# Substitutions in a nanobody against a nucleotidyltransferase family protein

An aspartate sits in a loop of our target, a nucleotidyltransferase family protein, offering its negative charge to an approaching nanobody. Nearby lie a second loop with accessible backbone and strands bearing tyrosines.

Target sequence: MNTTLPAPQATRTGLLIGGHALAQLGSSRHTEDVDYLINDPGTREMFLHDEAANVDYINANGHQFFAAVWKAEAGNKTGRATPQSLLELKAFAFVQHCLNRKFQKADDAEYDIKFLVRTFGLKKLKIAPKFLGAGELHEVNRVIASTRV

Starting nanobody: QVQLVETGGGLVQPGGSLRLSCTASGFTSSSVNMRWVRQAPGKGLEWLSGIRVGSGITTYADSVKGRFTISRDNAKNTLYLQMNSLQPDDTAVYFCAALVIELPGPGAPVIYSHYWGQGTQVTVSS

Co-folded model of the target and the binder:
Amino acid sequence: MNTTLPAPQATRTGLLIGGHALAQLGSSRHTEDVDYLINDPGTREMFLHDEAANVDYINANGHQFFAAVWKAEAGNKTGRATPQSLLELKAFAFVQHCLNRKFQKADDAEYDIKFLVRTFGLKKLKIAPKFLGAGELHEVNRVIASTRV
Amino acid sequence: QVQLVETGGGLVQPGGSLRLSCTASGFTSSSVNMRWVRQAPGKGLEWLSGIRVGSGITTYADSVKGRFTISRDNAKNTLYLQMNSLQPDDTAVYFCAALVIELPGPGAPVIYSHYWGQGTQVTVSS
């Protein structure tokens, strides 16, 4: 007998993240890309892209950091990540761009971090520190601490 | 109604080959991401391979890389999994799965759903 049943159809709400989420929150920096955080149980791939719709999906099931952010957003029905989670995501992205020498993208992420800190009074990362090395964390915390509220 | 129907399973000797098919129907959204997943007796679900909408980029789990090939025939709305060099450890129920994403407008909330086929049995035995 088959011991596994196909999961029933499950409808879920993804969370708008990235530049479009920031634009909805009042940021003047715009991007044409639309990004969402989802949790796709059918794959361990971290990134999914829909070229026809020009939409990027980050899959929480593909990496422990994104899974932690997804969990922190439990019960969020708005369809947009909270400012705290956006800060976590941008801090993680800032570090990755620096490590990969993508300095224009790192500058964009820094701008977004500062916007979130200034606009919402955010002072600390709550998730990203568990996934960053000490030097990496010091750099992003310096950006946060240097931002005039 | 979204339906996914797998065919092509069966009994095969070690070293043999099989080709699985998954015919999809009933999709009404702009984005569908399809993949193959299996479940061996007494084990959890194991993702095997996927193919991305638009780009057609294929991805594979390490356990099947080099032996399995995913492909899609858009005219027939059918996903395939060519399985070569099959071993007893490949014995499992193989499922086709789809992530269907509804994009209600720019910057709007995204709604997504998962669908699974009924599965097809593959048995690799001497």
């Amino acid at each position: 007998m088959n011991t596994t049943l196909p999961a029933p159809q499950a409808t879920r709400t993804g969370l708008l993240i990235g530049g479009h989420a920031l634009a909805q929150l009042g940021s003047s920096r715009h991007t044409e890309d639309v990004d969402y955080l989802i949790n796709d149980p059918g794959t361990r791939e971290m990134f999914l892209h829909d070229e026809a719709a020009n939409v990027d999906y980050i899959n929480a099931n593909g990496h422990q950091f994104f899974a932690a952010v997804w969990k922190a957003e439990a019960g969020n029905k708005t369809g947009r990540a909270t400012p705290q989670s956006l800060l976590e995501l941008k801090a993680f992205a800032f570090v990755q761009h620096c490590l990969n020498r993508k300095f224009q993208k790192a500058d964009d992420a820094e701008y977004d971090i500062k916007f979130l800190v200034r606009t919402f009074g955010l002072k600390k990362l709550k998730i990203a520190p568990k996934f960053l090395g000490a030097g990496e964390l010091h750099e992003v915390n310096r950006v946060i601490a240097s931002t005039r509220v | 109604q979204v339906q996914l129907v797998e065919t092509g399973g069966g009994l095969v000797q070690p070293g043999g080959s099989l080709r699985l098919s998954c015919t999809a129907s009933g999709f009404t959204s702009s984005s569908v991401n399809m993949r193959w997943v299996r479940q061996a007796p007494g084990k959890g679900l194991e993702w095997l391979s996927g193919i991305r909408v638009g780009s057609g980029i294929t991805t594979y789990a390490d356990s099947v890389k080099g032996r399995f090939t995913i492909s899609r025939d858009n005219a027939k709305n059918t996903l395939y999994l060519q399985m070569n060099s099959l071993q007893p450890d490949d014995t499992a129920v193989y499922f086709c799965a789809a992530l269907v994403i509804e994009l209600p407008g720019p910057g709007a909330p995204v709604i997504y759903s998962h669908y699974w086929g009924q599965g097809t049995q593959v048995t690799v035995s001497s």

Numbering runs sequentially along each chain, without an antibody scheme. The aspartate is target Asp40, and it pairs with Arg35 in the nanobody's CDR1, while CDR3 runs along target Gln9 to Gly14.

All structures here are computed, and each substitution's effect is inferred from a predicted interface rather than measured. Every step modifies the parent sequence, meaning the best design so far.

## Step 1: V32I

Problem: Binder Val32, in CDR1, has no stable contact with the target. What does the slightly larger isoleucine do?

Solution: The variant ranks about level with the parent sequence, which stays. Ile32 finds no stable partner either.

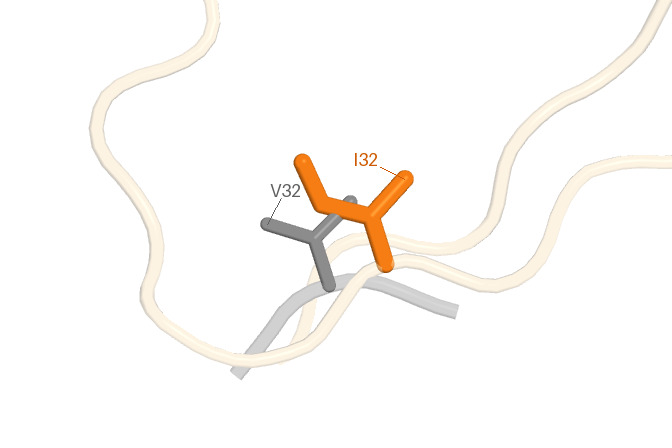
V32I, with the old side chain gray and the new one orange; target residues, blue in other close-ups, are too distant to appear. Here and below, any dashes link polar atoms that lie close in one sampled model; the discussion ignores those that don't recur across predictions.

## Step 2: V110T/Y115L

Problem: In CDR3, Val110 shares a backbone hydrogen bond with target Gly14 and rests against Gly14 and Tyr36, while Tyr115 touches target Gln9. How do threonine and leucine fare in their places?

Solution: The pair is predicted to bind worse and is dropped. Its placement on the target is uncertain, and this step cannot separate the two effects.

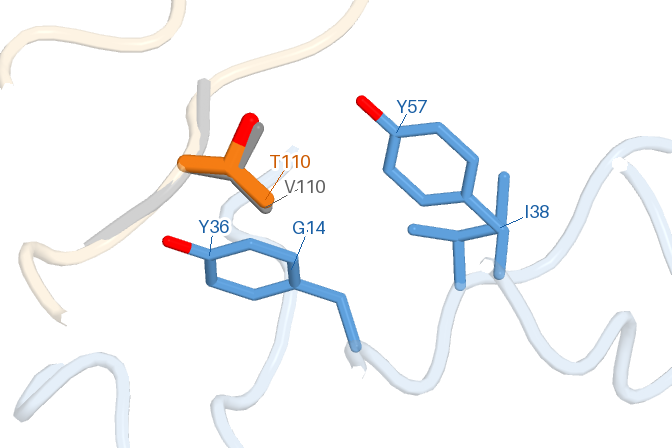
V110T with target Gly14, Tyr36, Ile38 and Tyr57.

## Step 3: V32I/I111T

Problem: Binder Ile111, in CDR3, lies against target Thr13, and binder Val32 has no regular partner. What if both change?

Solution: This design ranks higher and becomes the parent sequence. Thr111 leans on target Thr11, Ile32 still lacks a partner, and binder Tyr112 loses contact with target Thr13. Since V32I alone changes little, I111T probably drives the gain, perhaps because threonine suits this polar loop, although the substitutions could cooperate.

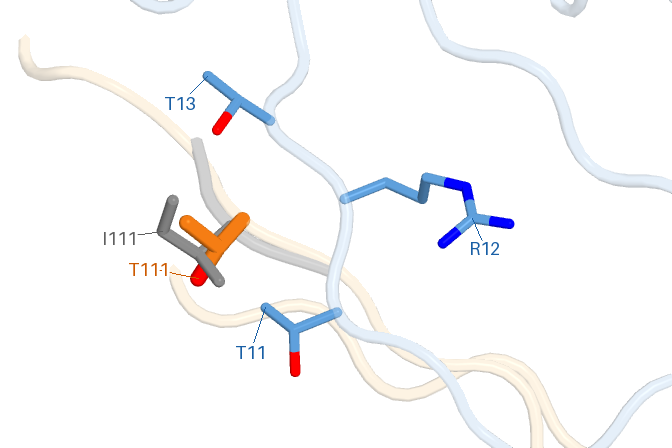
I111T with target Thr11, Arg12 and Thr13.

## Step 4: G107P

Problem: The backbone of CDR3 Gly107 hydrogen-bonds to target Gln24 and Tyr36. What happens with proline here?

Solution: Predicted binding is much weaker, with no reliable binding geometry, so glycine stays. Proline restricts the backbone and lacks an amide hydrogen, either of which could disrupt those bonds.

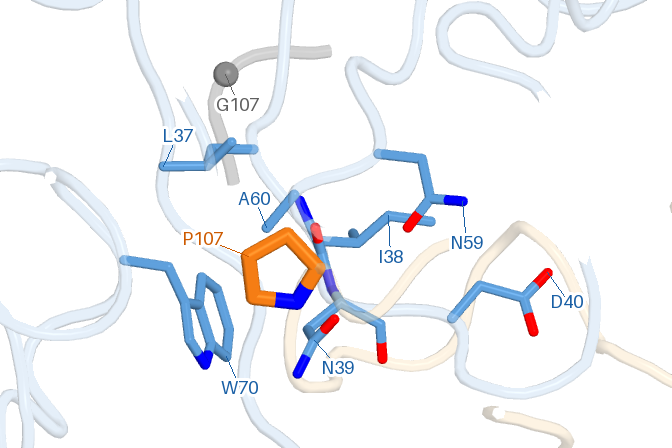
G107P overlaid on the parent's pose, with target residues including Ile38, Asn39, Asp40 and Trp70.

## Step 5: V110Y

Problem: Binder Val110 sits against target Gly14 and Tyr36. How does an aromatic tyrosine compare?

Solution: It ranks far lower and is set aside. The modelled complex is uncertain, but the ring may be too bulky for a position so close to the target's backbone.

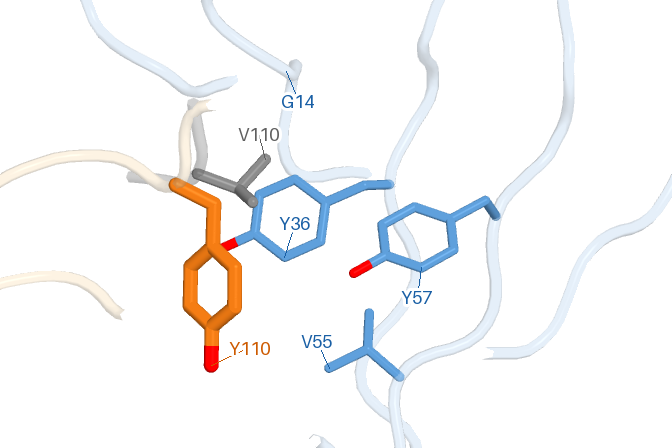
V110Y with target Gly14, Tyr36, Val55 and Tyr57.

## Step 6: L99H/V110F

Problem: CDR3 Leu99 touches target Asp40, and binder Val110 touches target Gly14 and Tyr36. What do histidine and phenylalanine bring?

Solution: Together they are expected to reduce affinity sharply, and neither is kept. No dependable arrangement emerges. Crowding at position 110 would fit the tyrosine result, but histidine may contribute too.

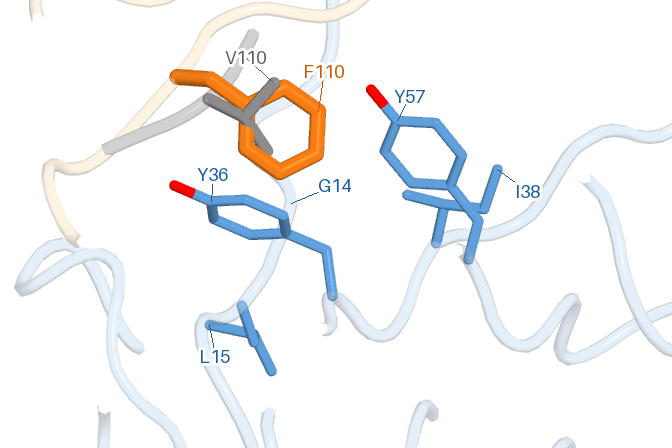
V110F with target Gly14, Leu15, Tyr36, Ile38 and Tyr57.

## Step 7: R35L

Problem: Binder Arg35 forms a salt bridge with target Asp40 and a hydrogen bond to the backbone of Gly42. What follows from swapping in leucine?

Solution: The variant is predicted to bind far worse, so arginine remains. The nanobody cannot be placed with confidence, plausibly because a nonpolar side chain can supply neither interaction.

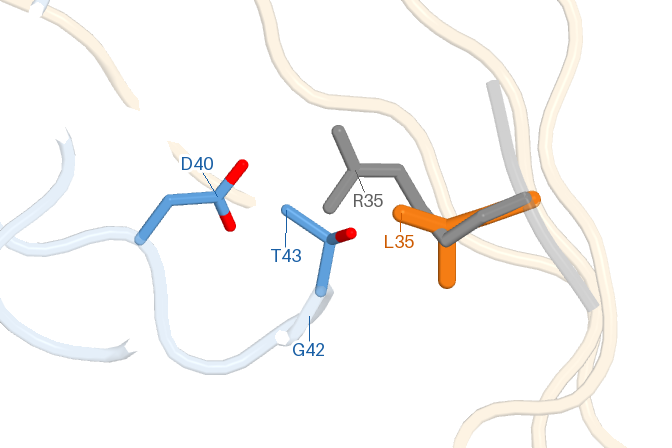
R35L overlaid on the parent's pose, with target Asp40, Gly42 and Thr43.

## Step 8: L99Y/V110N

Problem: Tyrosine replaces binder Leu99, beside target Asp40, and asparagine replaces binder Val110, beside target Gly14 and Tyr36. Where does this pair rank?

Solution: It falls far below the parent sequence and is discarded, leaving no trustworthy contacts to inspect. Asparagine may be too polar for valine's place, though the effect of Tyr99 is not isolated.

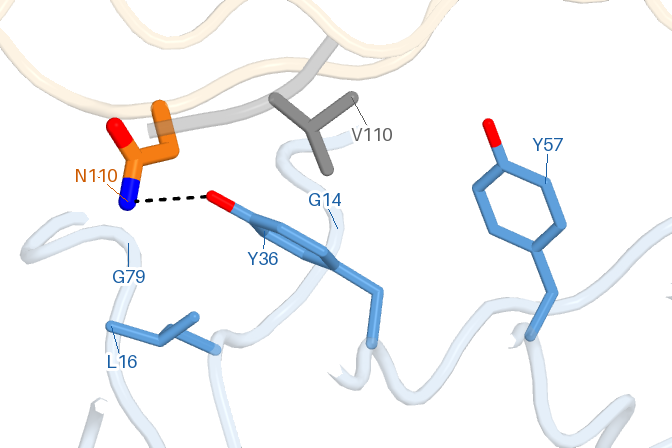
V110N with target Gly14, Leu16, Tyr36, Tyr57 and Gly79.

## Step 9: V110T

Problem: Threonine has nearly the shape of binder Val110, with a hydroxyl replacing one methyl. What does this substitution alone do against target Gly14 and Tyr36?

Solution: It is predicted to weaken binding greatly, and valine stays. Thr110 keeps the backbone hydrogen bond and the same packing partners, so the contacts do not explain the drop. A likely cost is burying a hydroxyl where a hydrophobic group fits better.

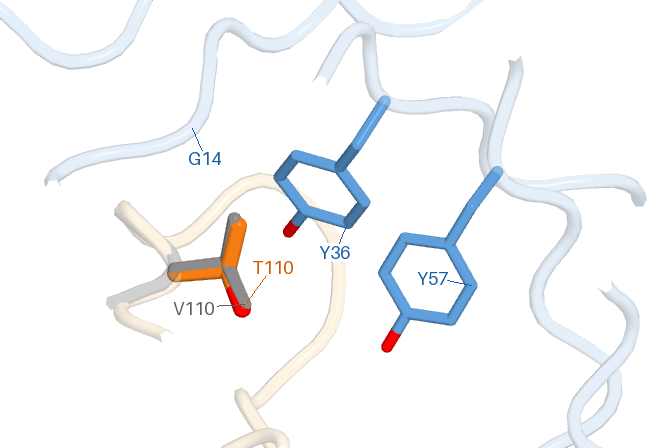
V110T with target Gly14, Tyr36 and Tyr57.

## Step 10: R35G

Problem: Binder Arg35 engages target Asp40 and Gly42. What is the effect of removing its side chain?

Solution: Expected affinity falls steeply, and the parent sequence stands. Gly35 makes no lasting contact. Among other shifts, binder Trp47 gains a hydrogen bond to the backbone of target Gly42, while binder Thr59 loses one to target Glu45. Taken with R35L, this suggests that arginine's charge and reach matter.

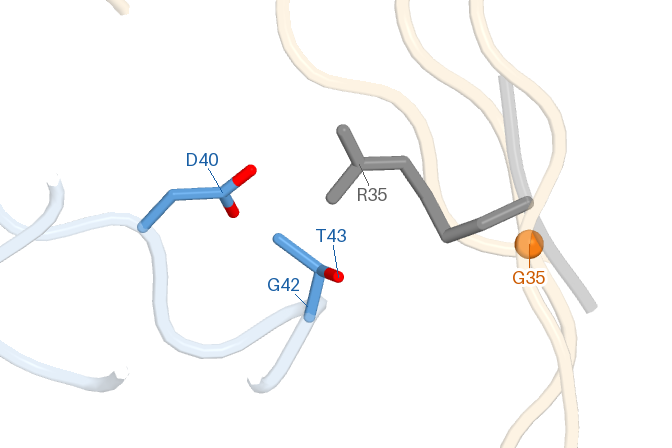
R35G with target Asp40, Gly42 and Thr43.

## Step 11: Y112E

Problem: CDR3 Tyr112 hydrogen-bonds to the backbones of target Arg12 and Asn39, and nestles among those residues, Gly14, Ile38 and Trp70. How does glutamate do here?

Solution: The design ranks far lower, has no well-defined placement and is dropped. Glutamate probably cannot replace the ring's broad packing, and it would bring negative charge near target Asp40.

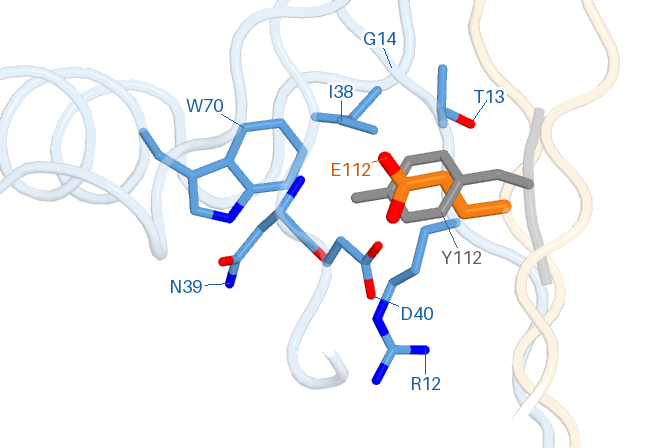
Y112E overlaid on the parent's pose, with target residues including Arg12, Ile38, Asn39, Asp40 and Trp70.

## Step 12: M34E

Problem: Met34, in the binder's CDR1, makes no consistent contact with the target. How does glutamate do at this position?

Solution: The variant is predicted to bind far better and becomes the parent sequence. Glu34 has no consistent target contact either, but its neighbours gain some: Ile32 now meets target Asp50 and Tyr57, and Asn33 hydrogen-bonds to target Glu45. Binder Leu99 loses its contact with target Asp40. The benefit appears indirect, possibly through a reshaping of CDR1.

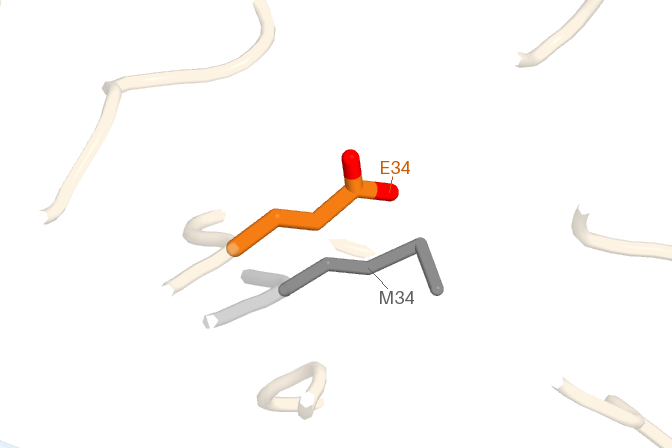
M34E, with no target residue near enough to draw.

## Step 13: A108G

Problem: The backbone of CDR3 Ala108 hydrogen-bonds to target Tyr36. Does losing its methyl group matter?

Solution: Predicted binding is essentially unchanged, and alanine is retained. Gly108 makes the same bond, which may explain the tolerance. Binder Gly105 gains a backbone bond to target Tyr36 and binder Val110 reaches target Tyr57, while binder Leu103 loses touch with Tyr36.

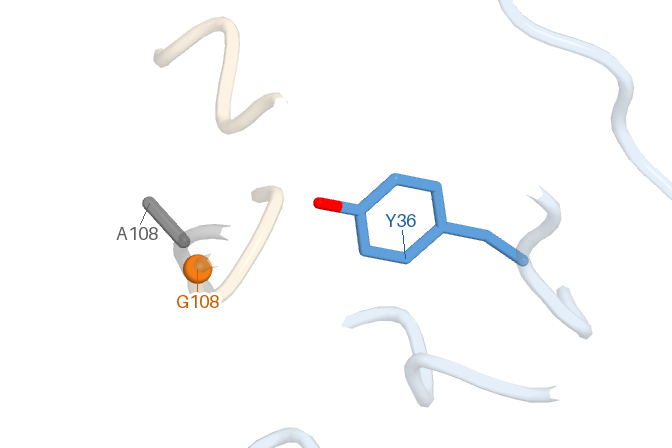
A108G with target Tyr36.

## Step 14: H114T

Problem: In the parent sequence, CDR3 His114 rests on target Pro41. What does the smaller threonine offer?

Solution: It is expected to enhance affinity and is carried forward. Thr114 keeps the Pro41 contact and adds a hydrogen bond to target Asp40, while binder Tyr112 regains contact with target Trp70. A short hydroxyl-bearing side chain seems well placed to donate to the carboxylate, a bond histidine makes in the starting design but not in the parent sequence.

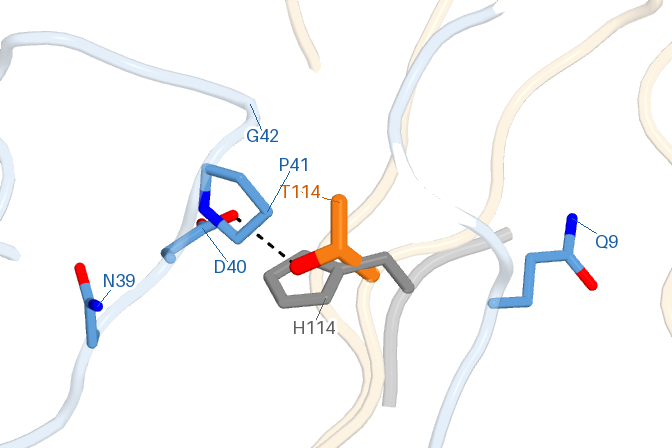
H114T with target Gln9, Asn39, Asp40, Pro41 and Gly42.

## Step 15: G105Y

Problem: CDR3 Gly105 only grazes target Tyr36. What changes when it carries a tyrosine ring?

Solution: The ranking hardly moves, so glycine stays. Tyr105 also just brushes Tyr36, suggesting that the ring lies mostly outside the interface. Binder Leu103 and Pro106 now touch target Val55, and Pro106 also meets target Val34, without a net predicted benefit.

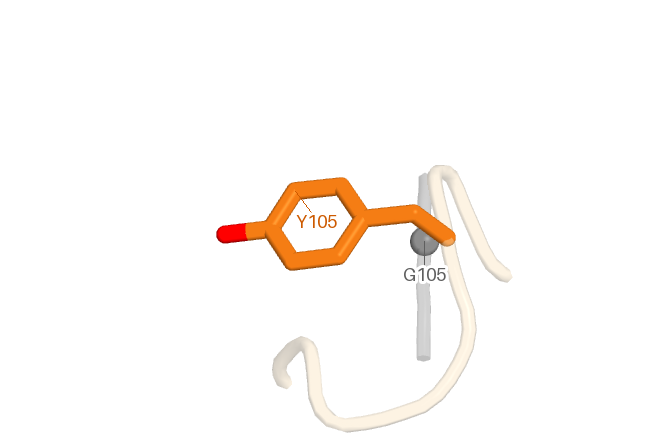
G105Y, with no target residue close enough to show.

## The resulting design

The best design comes from step 14 and carries V32I/M34E/I111T/H114T. It ranks far above the starting nanobody, and its interface is predicted with confidence.

Final sequence: QVQLVETGGGLVQPGGSLRLSCTASGFTSSSINERWVRQAPGKGLEWLSGIRVGSGITTYADSVKGRFTISRDNAKNTLYLQMNSLQPDDTAVYFCAALVIELPGPGAPVTYSTYWGQGTQVTVSS

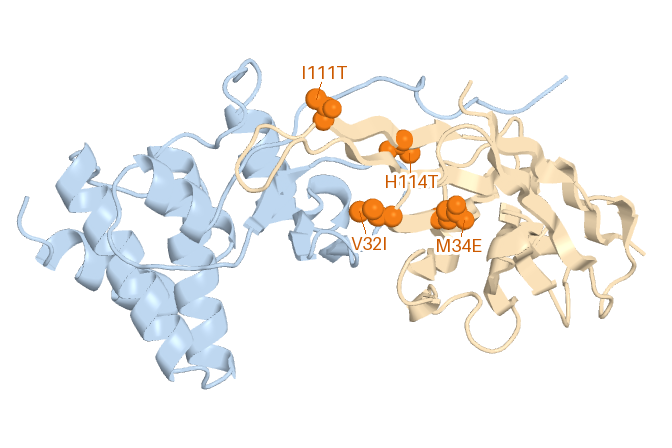
The final complex, with the target pale blue, the binder pale orange and the side chains that differ from the start as orange spheres.

## What this target wants from a binder

The predictions favor an interface carried by binder Arg35, Val110 and Tyr112. Arginine supplies a long, positive side chain for target Asp40. Valine provides a small hydrophobic group against target Gly14 and Tyr36, and tyrosine spreads its ring between target Arg12, Ile38 and Trp70.

Around these anchors, they favor threonine at binder position 114, bonded to target Asp40, and Thr111 in the company of Ile32. Glutamate at binder position 34 gives a large predicted gain, apparently by bringing its CDR1 neighbours into play.

They argue against removing Arg35, placing bulky or polar residues at 110, putting glutamate at 112 or stiffening 107 with proline. Glycine at 108 and tyrosine at 105 are tolerated but add no predicted affinity.